Researcher: The target is a DUF4325 domain-containing protein from Bacillales: MKNNFELEIDNTVTKLAGNPLGKKIYQSQVLKEIDYEKEIMIVFPDRIDTIASSFIQGFFEDMVSKIGVNGIVSQVTIKSSIPDIKDLIVKNLI

The starting minibinder is: MRKISKEEAYELLREYLRKNPEKLKKNPARTADEIMREAEKVLGSDEEILIKINKKMSEVLREYP

Co-folded model of the target and the binder:
Amino acid sequence: MKNNFELEIDNTVTKLAGNPLGKKIYQSQVLKEIDYEKEIMIVFPDRIDTIASSFIQGFFEDMVSKIGVNGIVSQVTIKSSIPDIKDLIVKNLI
Amino acid sequence: MRKISKEEAYELLREYLRKNPEKLKKNPARTADEIMREAEKVLGSDEEILIKINKKMSEVLREYP
């Protein structure tokens, strides 16, 4: 179904860091296809065990500008092997 | 400070990470962000370069748990 974004990240990368990397991945893999009128699913590969604050801020920056942090809470599902991932993401956006 | 080539800057980063794994291990997320911030100043923000840097940090952490 549309709005399911299974992020493609190099198989040897287990840590995601850096605001510009977050922005670039969003821009290259999400921006052109995302529909903010529907439920959104973002899938991080299970091997990713760390997602840093600045990466989160960069990746979600456009999303925040369009639907706010409240919209991310209500419309976005995050799939990840990291426990409590959505709480981590929201915490780094406020 | 003199500008160095992107290849030279990347090699300096690789060597720094190899010699200082404990900094990355102590606080992986925060340290990784700091490294990315400094690397962007020299290497730019091309996705391929940014992925290579994250890949190296992942390798260092895997090698020196």
């Amino acid at each position: 179904m549309k709005n399911n974004f299974e992020l493609e990240i190099d198989n040897t990368v287990t840590k995601l860091a850096g605001n510009p990397l977050g922005k670039k991945i969003y821009q290259s893999q999400v921006l052109k296809e995302i529909d903010y009128e529907k439920e959104i699913m973002i899938v991080f590969p299970d091997r990713i065990d760390t997602i840093a604050s600045s990466f989160i801020q960069g990746f979600f920056e456009d999303m925040v500008s369009k639907i706010g942090v409240n919209g991310i809470v209500s419309q976005v599902t995050i799939k990840s092997s990291i426990p409590d991932i959505k709480d981590l993401i929201v915490k780094n956006l406020i | 400070m003199r500008k160095i080539s992107k290849e030279e800057a990347y090699e300096l980063l690789r060597e720094y990470l190899r010699k200082n794994p404990e900094k990355l291990k102590k606080n992986p997320a925060r340290t990784a962000d700091e490294i990315m911030r400094e690397a962007e100043k020299v290497l730019g923000s091309d996705e391929e370069i940014l992925i290579k840097i994250n890949k190296k940090m992942s390798e260092v952490l895997r090698e020196y748990p």

Modeller: All structures and binding outcomes here are computed rather than measured.

Researcher: The first trial makes the binder substitutions Leu12→Phe + Leu17→Ala + Glu47→Ile. Neither leucine steadily contacts the target; Glu47, on helix 4, meets target Lys24 and hydrogen-bonds to Ser28. True or false: this weakens binding.

Modeller: False, predicted binding strengthens, making this the current lead. Ile47 rests against target Pro20 and Lys24, probably suiting their hydrocarbon surfaces. Binder Asn54 gains contact with target Leu21 and a hydrogen bond to the Lys15 backbone, though binder Glu40 and Leu50 lose some packing. No substitution can be credited alone.

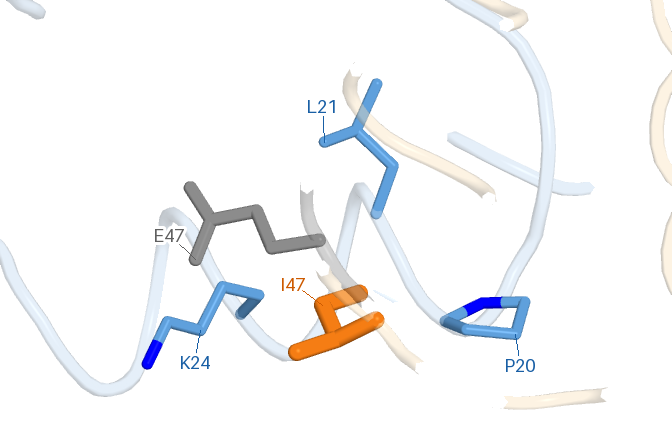
Glu47→Ile near target Pro20, Leu21 and Lys24 (blue), with the old side chain (gray) overlaid on the pose of the new (orange). Only one of the repeated predictions is pictured each time, with dashes for its possible hydrogen bonds; the discussion ignores those that don't recur across predictions.

Researcher: Only Leu61 touches the target, at Lys15, among the positions in Leu24→Val + Lys25→Arg + Lys26→Arg + Leu61→Phe. Is this likely to make the binder stickier?

Modeller: Yes, it is predicted to be stickier, and is carried forward. Phe61 still meets target Lys15. Its ring may cover the lysine's carbon chain better, though the helix 2 substitutions could contribute.

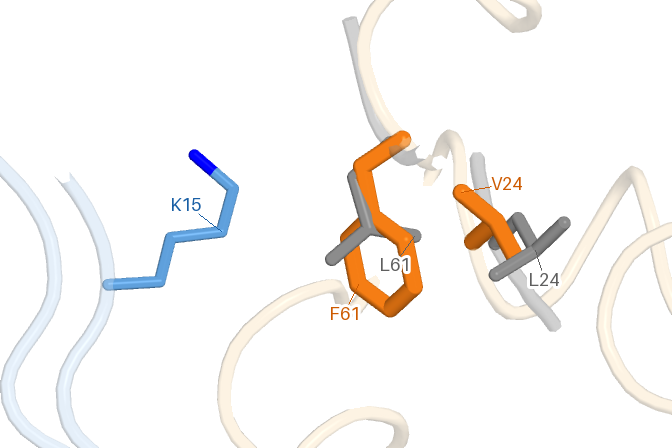
Leu61→Phe and Leu24→Val, with target Lys15.

Researcher: Next is Ala29→Leu + Asp33→Leu + Ile47→Val + Asn54→Leu. Ala29 touches target Ala52, and Ile47 target Pro20 and Lys24; Asp33 and Asn54 hydrogen-bond to the target backbone. Predict the effect on complex formation.

Modeller: It is predicted to be strongly disfavoured, and no reliable binding arrangement emerges. Leucine side chains cannot hydrogen-bond, which may leave the target backbone without partners.

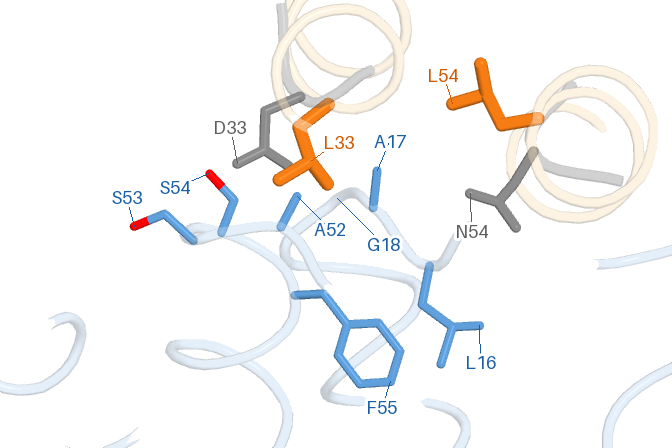
Asp33→Leu and Asn54→Leu overlaid on the earlier pose, near target Ala17, Gly18, Ser53 and Ser54.

Researcher: Ala29→Phe + Asp33→Leu + Ile47→Tyr + Leu50→Val revisits three of those positions and adds Leu50, which touches target Pro20. Does it favour binding or disfavour it?

Modeller: It heavily disfavours predicted binding, leaving the binder's placement uncertain. Losing Asp33 is a shared suspect, and the aromatic rings may crowd the interface.

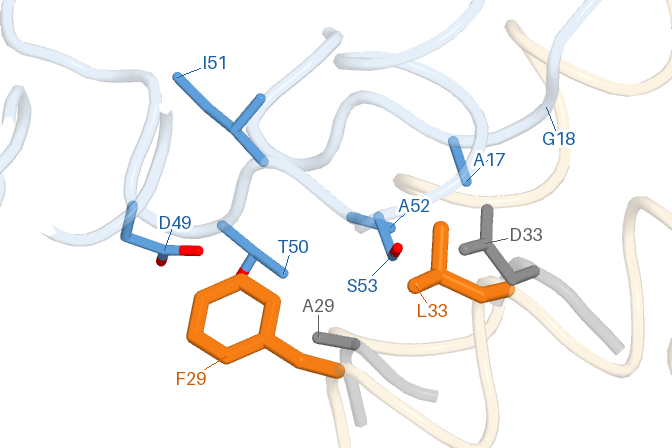
Asp33→Leu and Ala29→Phe overlaid on the earlier pose, near target Gly18, Ala52 and Ser53.

Researcher: Does Glu40→Asp + Leu50→Asp + Ser58→Asn + Phe61→Ser push affinity up or down? Glu40 grazes target Pro20, Leu50 rests on it, Ser58 hydrogen-bonds to target Thr14 and Lys15, and Phe61 meets that lysine.

Modeller: Far down, in the prediction, with no dependable contacts to examine. Putting charge against proline and removing nonpolar cover are plausible costs.

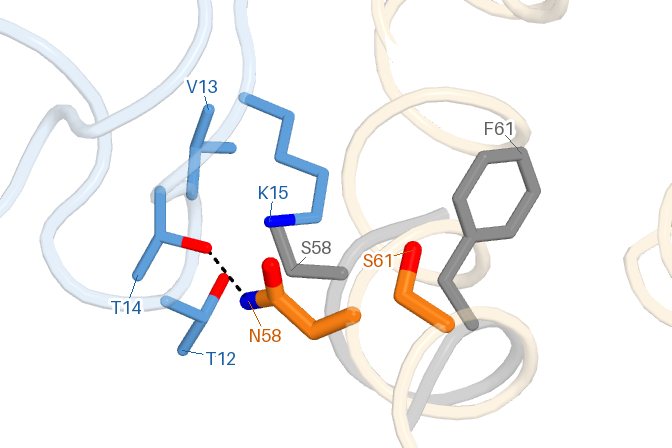
Ser58→Asn and Phe61→Ser beside target Thr12 through Lys15.

Researcher: Glu15→Asp + Asn20→His + Arg26→Lys + Lys52→Leu changes residues without steady target contacts. Does it bind less or more avidly than the current lead?

Modeller: Much less avidly, as modelled. The new residues stay off the target, yet binder Ala29 loses target Ala52, and Asp33 loses its bond to target Gly18 and packing against Ser54. An indirect shift of helix 3 may be responsible.

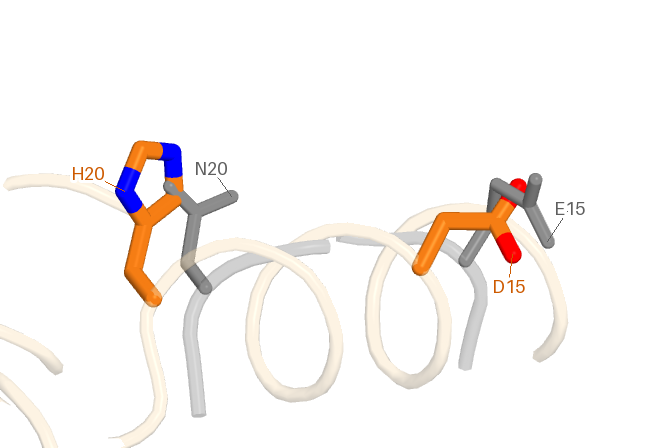
Glu15→Asp and Asn20→His, with no target residue nearby.

Researcher: Lys6→Glu + Leu13→Val alters helix 1, where neither residue engages the target. True or false: binding weakens.

Modeller: False, predicted binding becomes much stronger, and both substitutions are kept. Neither new residue engages the target either. Binder Glu40 regains target Pro20, but that hardly explains so large a gain.

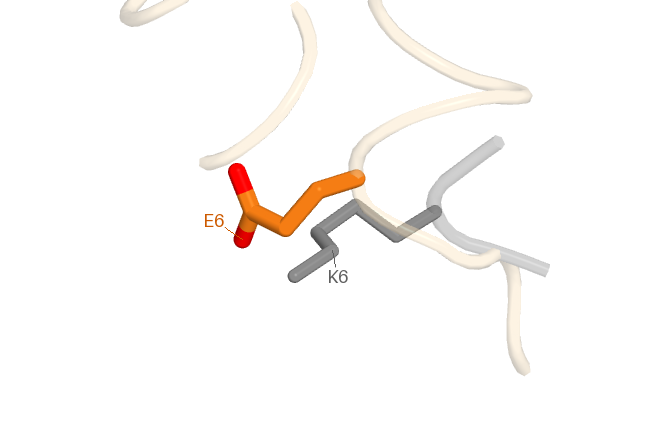
Lys6→Glu, with the old binder overlaid on the new pose and no target residue nearby.

Researcher: Is Asn27→Asp + Leu43→Tyr likely to make the binder stickier? These loop and helix 3 positions have no lasting target contact.

Modeller: No, it is predicted to be less sticky. The contacts are unchanged and offer no explanation.

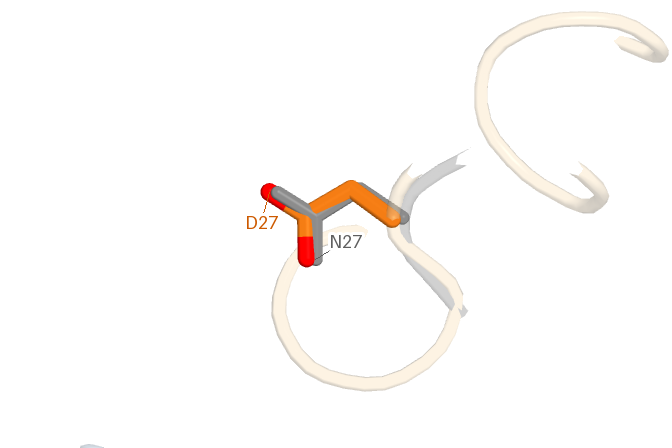
Asn27→Asp, with no target residue nearby.

Researcher: Predict how Glu15→Asp + Met57→Ile affects complex formation. Glu15 lies off the interface, and Met57 grazes target Ala17.

Modeller: Complex formation is predicted to be favoured, and this becomes the current lead. Neither new residue holds a target contact. Binder Glu40 loosens from target Pro20, and Ser58 loses its bond to target Thr14's side chain, so the contacts do not explain the gain.

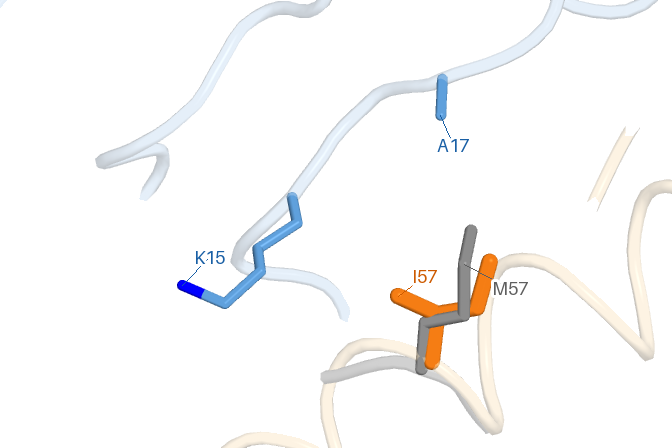
Met57→Ile near target Lys15 and Ala17.

Researcher: Does Asp33→Glu + Ile47→Glu favour binding or disfavour it? Asp33 hydrogen-bonds to the backbone of target Gly18, Ser53 and Ser54, plus Ser54's hydroxyl; Ile47 covers target Pro20 and Lys24.

Modeller: It strongly disfavours modelled binding. Glu33 holds only target Ser54, Glu47 only target Lys24, and binder Ala29 loses target Ala52. Glutamate keeps aspartate's charge but seems too long at 33, and probably too polar at 47.

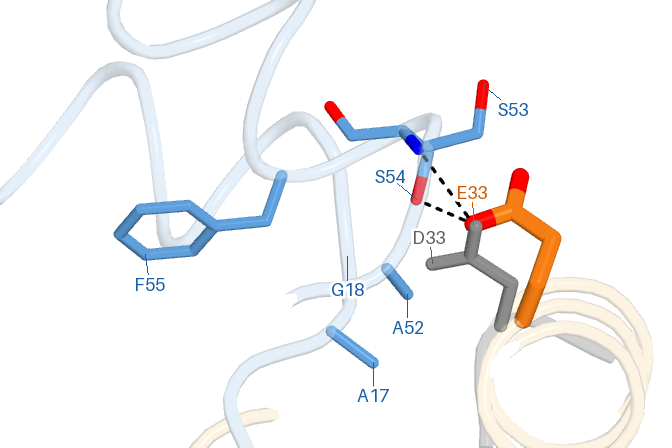
Asp33→Glu near target Gly18, Ala52, Ser53 and Ser54.

Researcher: I'd like your opinion on whether Ala29→Thr + Ala32→Trp + Lys55→Arg + Ser58→Tyr moves affinity up or down. Ala29 meets target Ala52, and Ala32 grazes target Ala17. Lys55 salt-bridges target Asp10, while Ser58 bonds to the target's Thr14 and Lys15 backbone.

Modeller: Predicted affinity falls sharply, and the binder cannot be placed reliably. Large rings replacing small side chains may hold the helices away from the target loop.

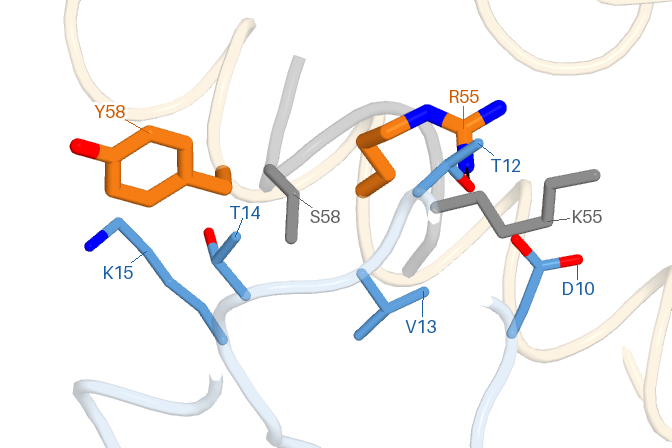
Lys55→Arg and Ser58→Tyr near target Asp10, Val13, Thr14 and Lys15.

Researcher: Asp33→Glu + Met36→Leu changes that hydrogen-bonding aspartate and a methionine lying against target Ala17 and Gly18. Is binding less or more avid?

Modeller: Far less avid, by prediction, with no trustworthy arrangement. The longer acid is again suspect, although branched leucine may also fit poorly.

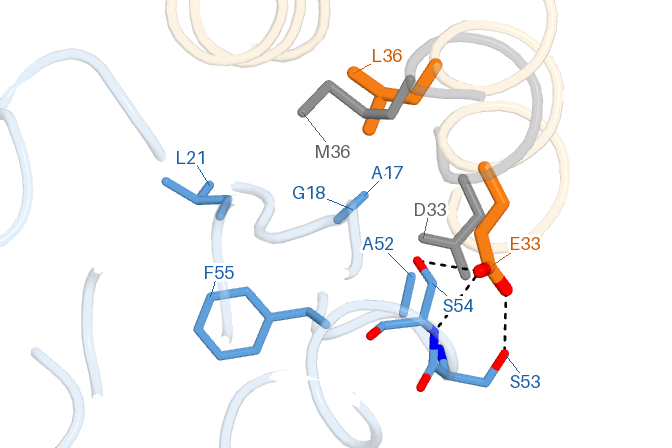
Asp33→Glu and Met36→Leu near target Ala17, Gly18, Leu21 and Ser54.

Researcher: In Ala32→Phe + Asp33→Thr, the alanine skims target Ala17 and the aspartate bonds to target Gly18, Ser53 and Ser54. True or false: binding weakens.

Modeller: True, it is predicted to weaken greatly, and no clear bound geometry emerges. Threonine lacks aspartate's charge and reach, and phenylalanine may not have room.

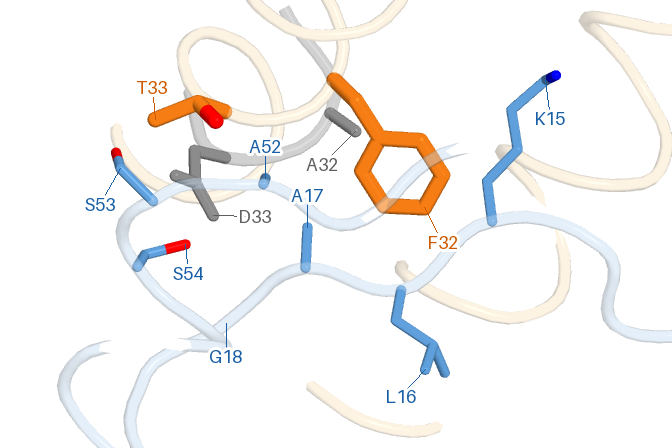
Asp33→Thr and Ala32→Phe near target Ala17, Gly18, Ser53 and Ser54.

Researcher: Is Asp33→Asn + Lys55→Tyr likely to be stickier? It alters the same hydrogen-bond network and the lysine touching target Asp10 and Val13.

Modeller: No, it is expected to be far less sticky, with its placement unresolved. Asparagine keeps aspartate's size but swaps an acceptor for a donor, and tyrosine cannot form a salt bridge. Either could matter.

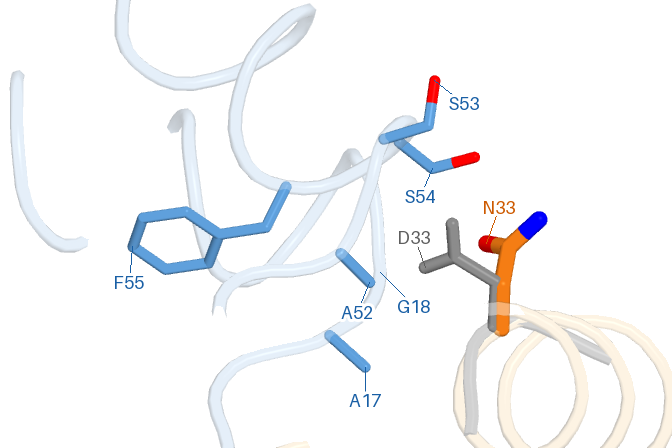
Asp33→Asn overlaid on the earlier pose, near target Gly18, Ser53 and Ser54.

Researcher: Predict the effect of Met36→Val + Ser58→Lys on complex formation. Met36 covers target Ala17 and Gly18; Ser58 touches target Val13 and bonds to the adjoining backbone.

Modeller: It is predicted to be strongly disfavoured. Val36 keeps methionine's partners and adds target Pro20, but Lys58 merely leans on target Thr14, and binder Asn54 loses target Lys15 and Leu21. The lost backbone bonds probably outweigh contacts gained elsewhere.

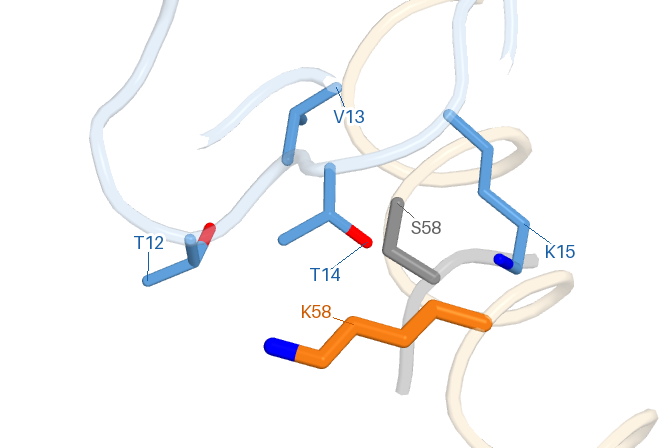
Ser58→Lys beside target Thr12 through Lys15.

Researcher: Does Ile47→Ala + Ser58→Asp favour binding or disfavour it? It replaces that serine and the isoleucine over target Pro20 and Lys24.

Modeller: It greatly disfavours computed binding. Asp58 keeps the backbone bonds and adds a bond to target Thr14's side chain, while Ala47 loses target Pro20. Reduced nonpolar cover, or the cost of burying a charge, may outweigh the added bonding.

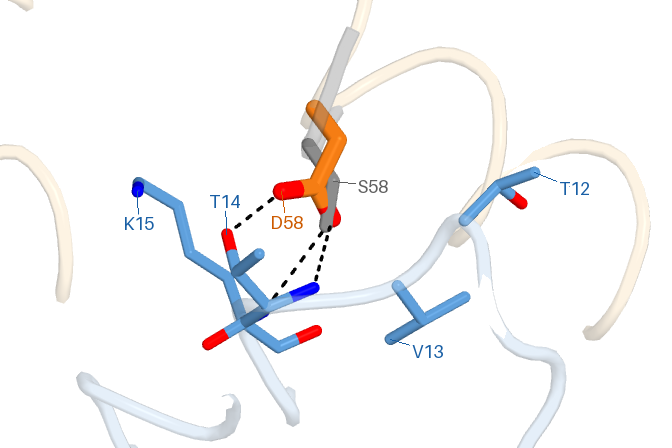
Ser58→Asp beside target Thr12 through Lys15.

Researcher: Would Glu40→Asp + Asn54→Ser + Phe61→Met push affinity up or down? Glu40 grazes target Pro20, Asn54 bonds to the target's Lys15 and Ala17 backbone, and Phe61 rests on that lysine.

Modeller: Down, as predicted. Asp40 and Met61 keep their predecessors' partners, but Ser54 only touches target Val13, and packing around target Pro20 and Leu21 rearranges. Serine is probably too short to reach the backbone.

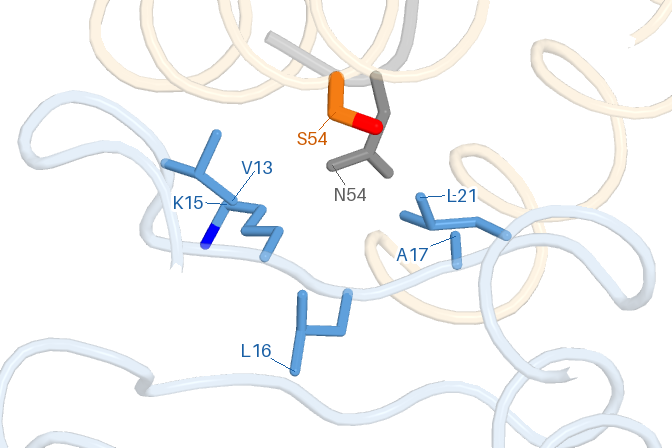
Asn54→Ser near target Val13, Lys15, Ala17 and Leu21.

Researcher: Does Glu40→Val + Arg62→Phe bind less or more avidly than the current lead? The old residues only brush target Pro20 and Thr12, respectively.

Modeller: Much less avidly, in the prediction. Val40 remains marginal and Phe62 finds no steady partner. Binder Leu50 and Ser58 gain contacts, but Ile47 loses target Pro20 and Asn54 its bond to target Lys15, suggesting that helix 4 sits less well.

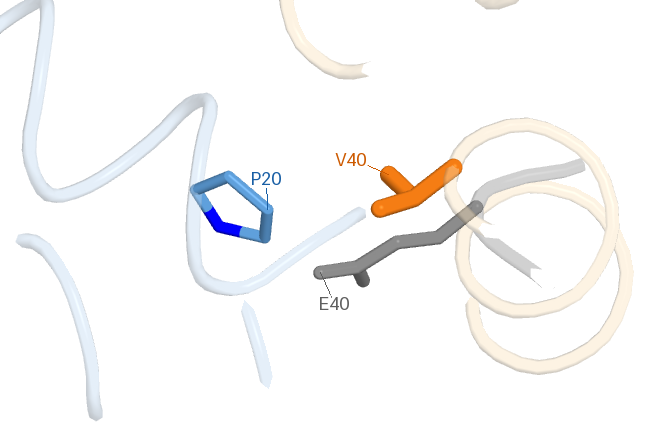
Glu40→Val near target Pro20.

Researcher: Which design is best overall?

Modeller: The design from the ninth trial, predicted to bind far better than the start, with a confidently modelled interface. It carries Lys6→Glu + Leu12→Phe + Leu13→Val + Glu15→Asp + Leu17→Ala + Leu24→Val + Lys25→Arg + Lys26→Arg + Glu47→Ile + Met57→Ile + Leu61→Phe.

Its sequence is: MRKISEEEAYEFVRDYARKNPEKVRRNPARTADEIMREAEKVLGSDIEILIKINKKISEVFREYP

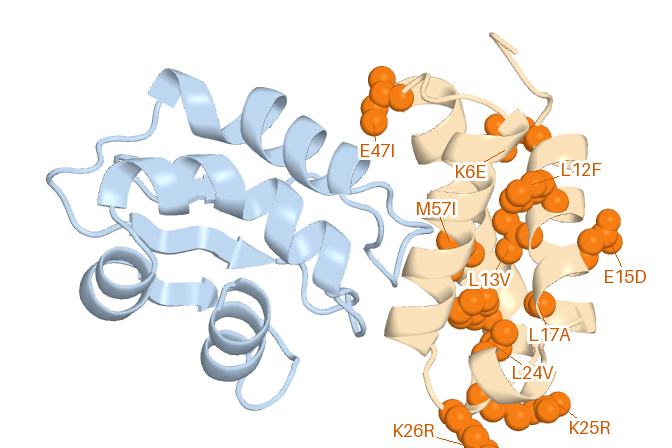
The final complex, with the target pale blue, the binder pale orange and side chains differing from the start as orange spheres.

Researcher: What does this target want from a binder?

Modeller: The predictions favour compact polar side chains that hydrogen-bond to its backbone: Asp33 on helix 3 for target Gly18, Ser53 and Ser54, and Asn54 and Ser58 on helix 4 for target Thr14, Lys15 and Ala17. Binder Lys55 adds a positive charge opposite target Asp10.

Around these, they favour nonpolar packing: small Ala29 against target Ala52, Met36 over target Ala17 and Gly18, Ile47 and Leu50 at target Pro20, and Phe61 along target Lys15.

They argue against replacing Asp33, even conservatively, enlarging Ser58, shortening Asn54, adding bulk at binder positions 29 or 32, or putting acids at 47 or 50. These preferences are inferences, because every trial combines substitutions. Positions off the interface deserve attention too, since changes there move predicted binding greatly in both directions.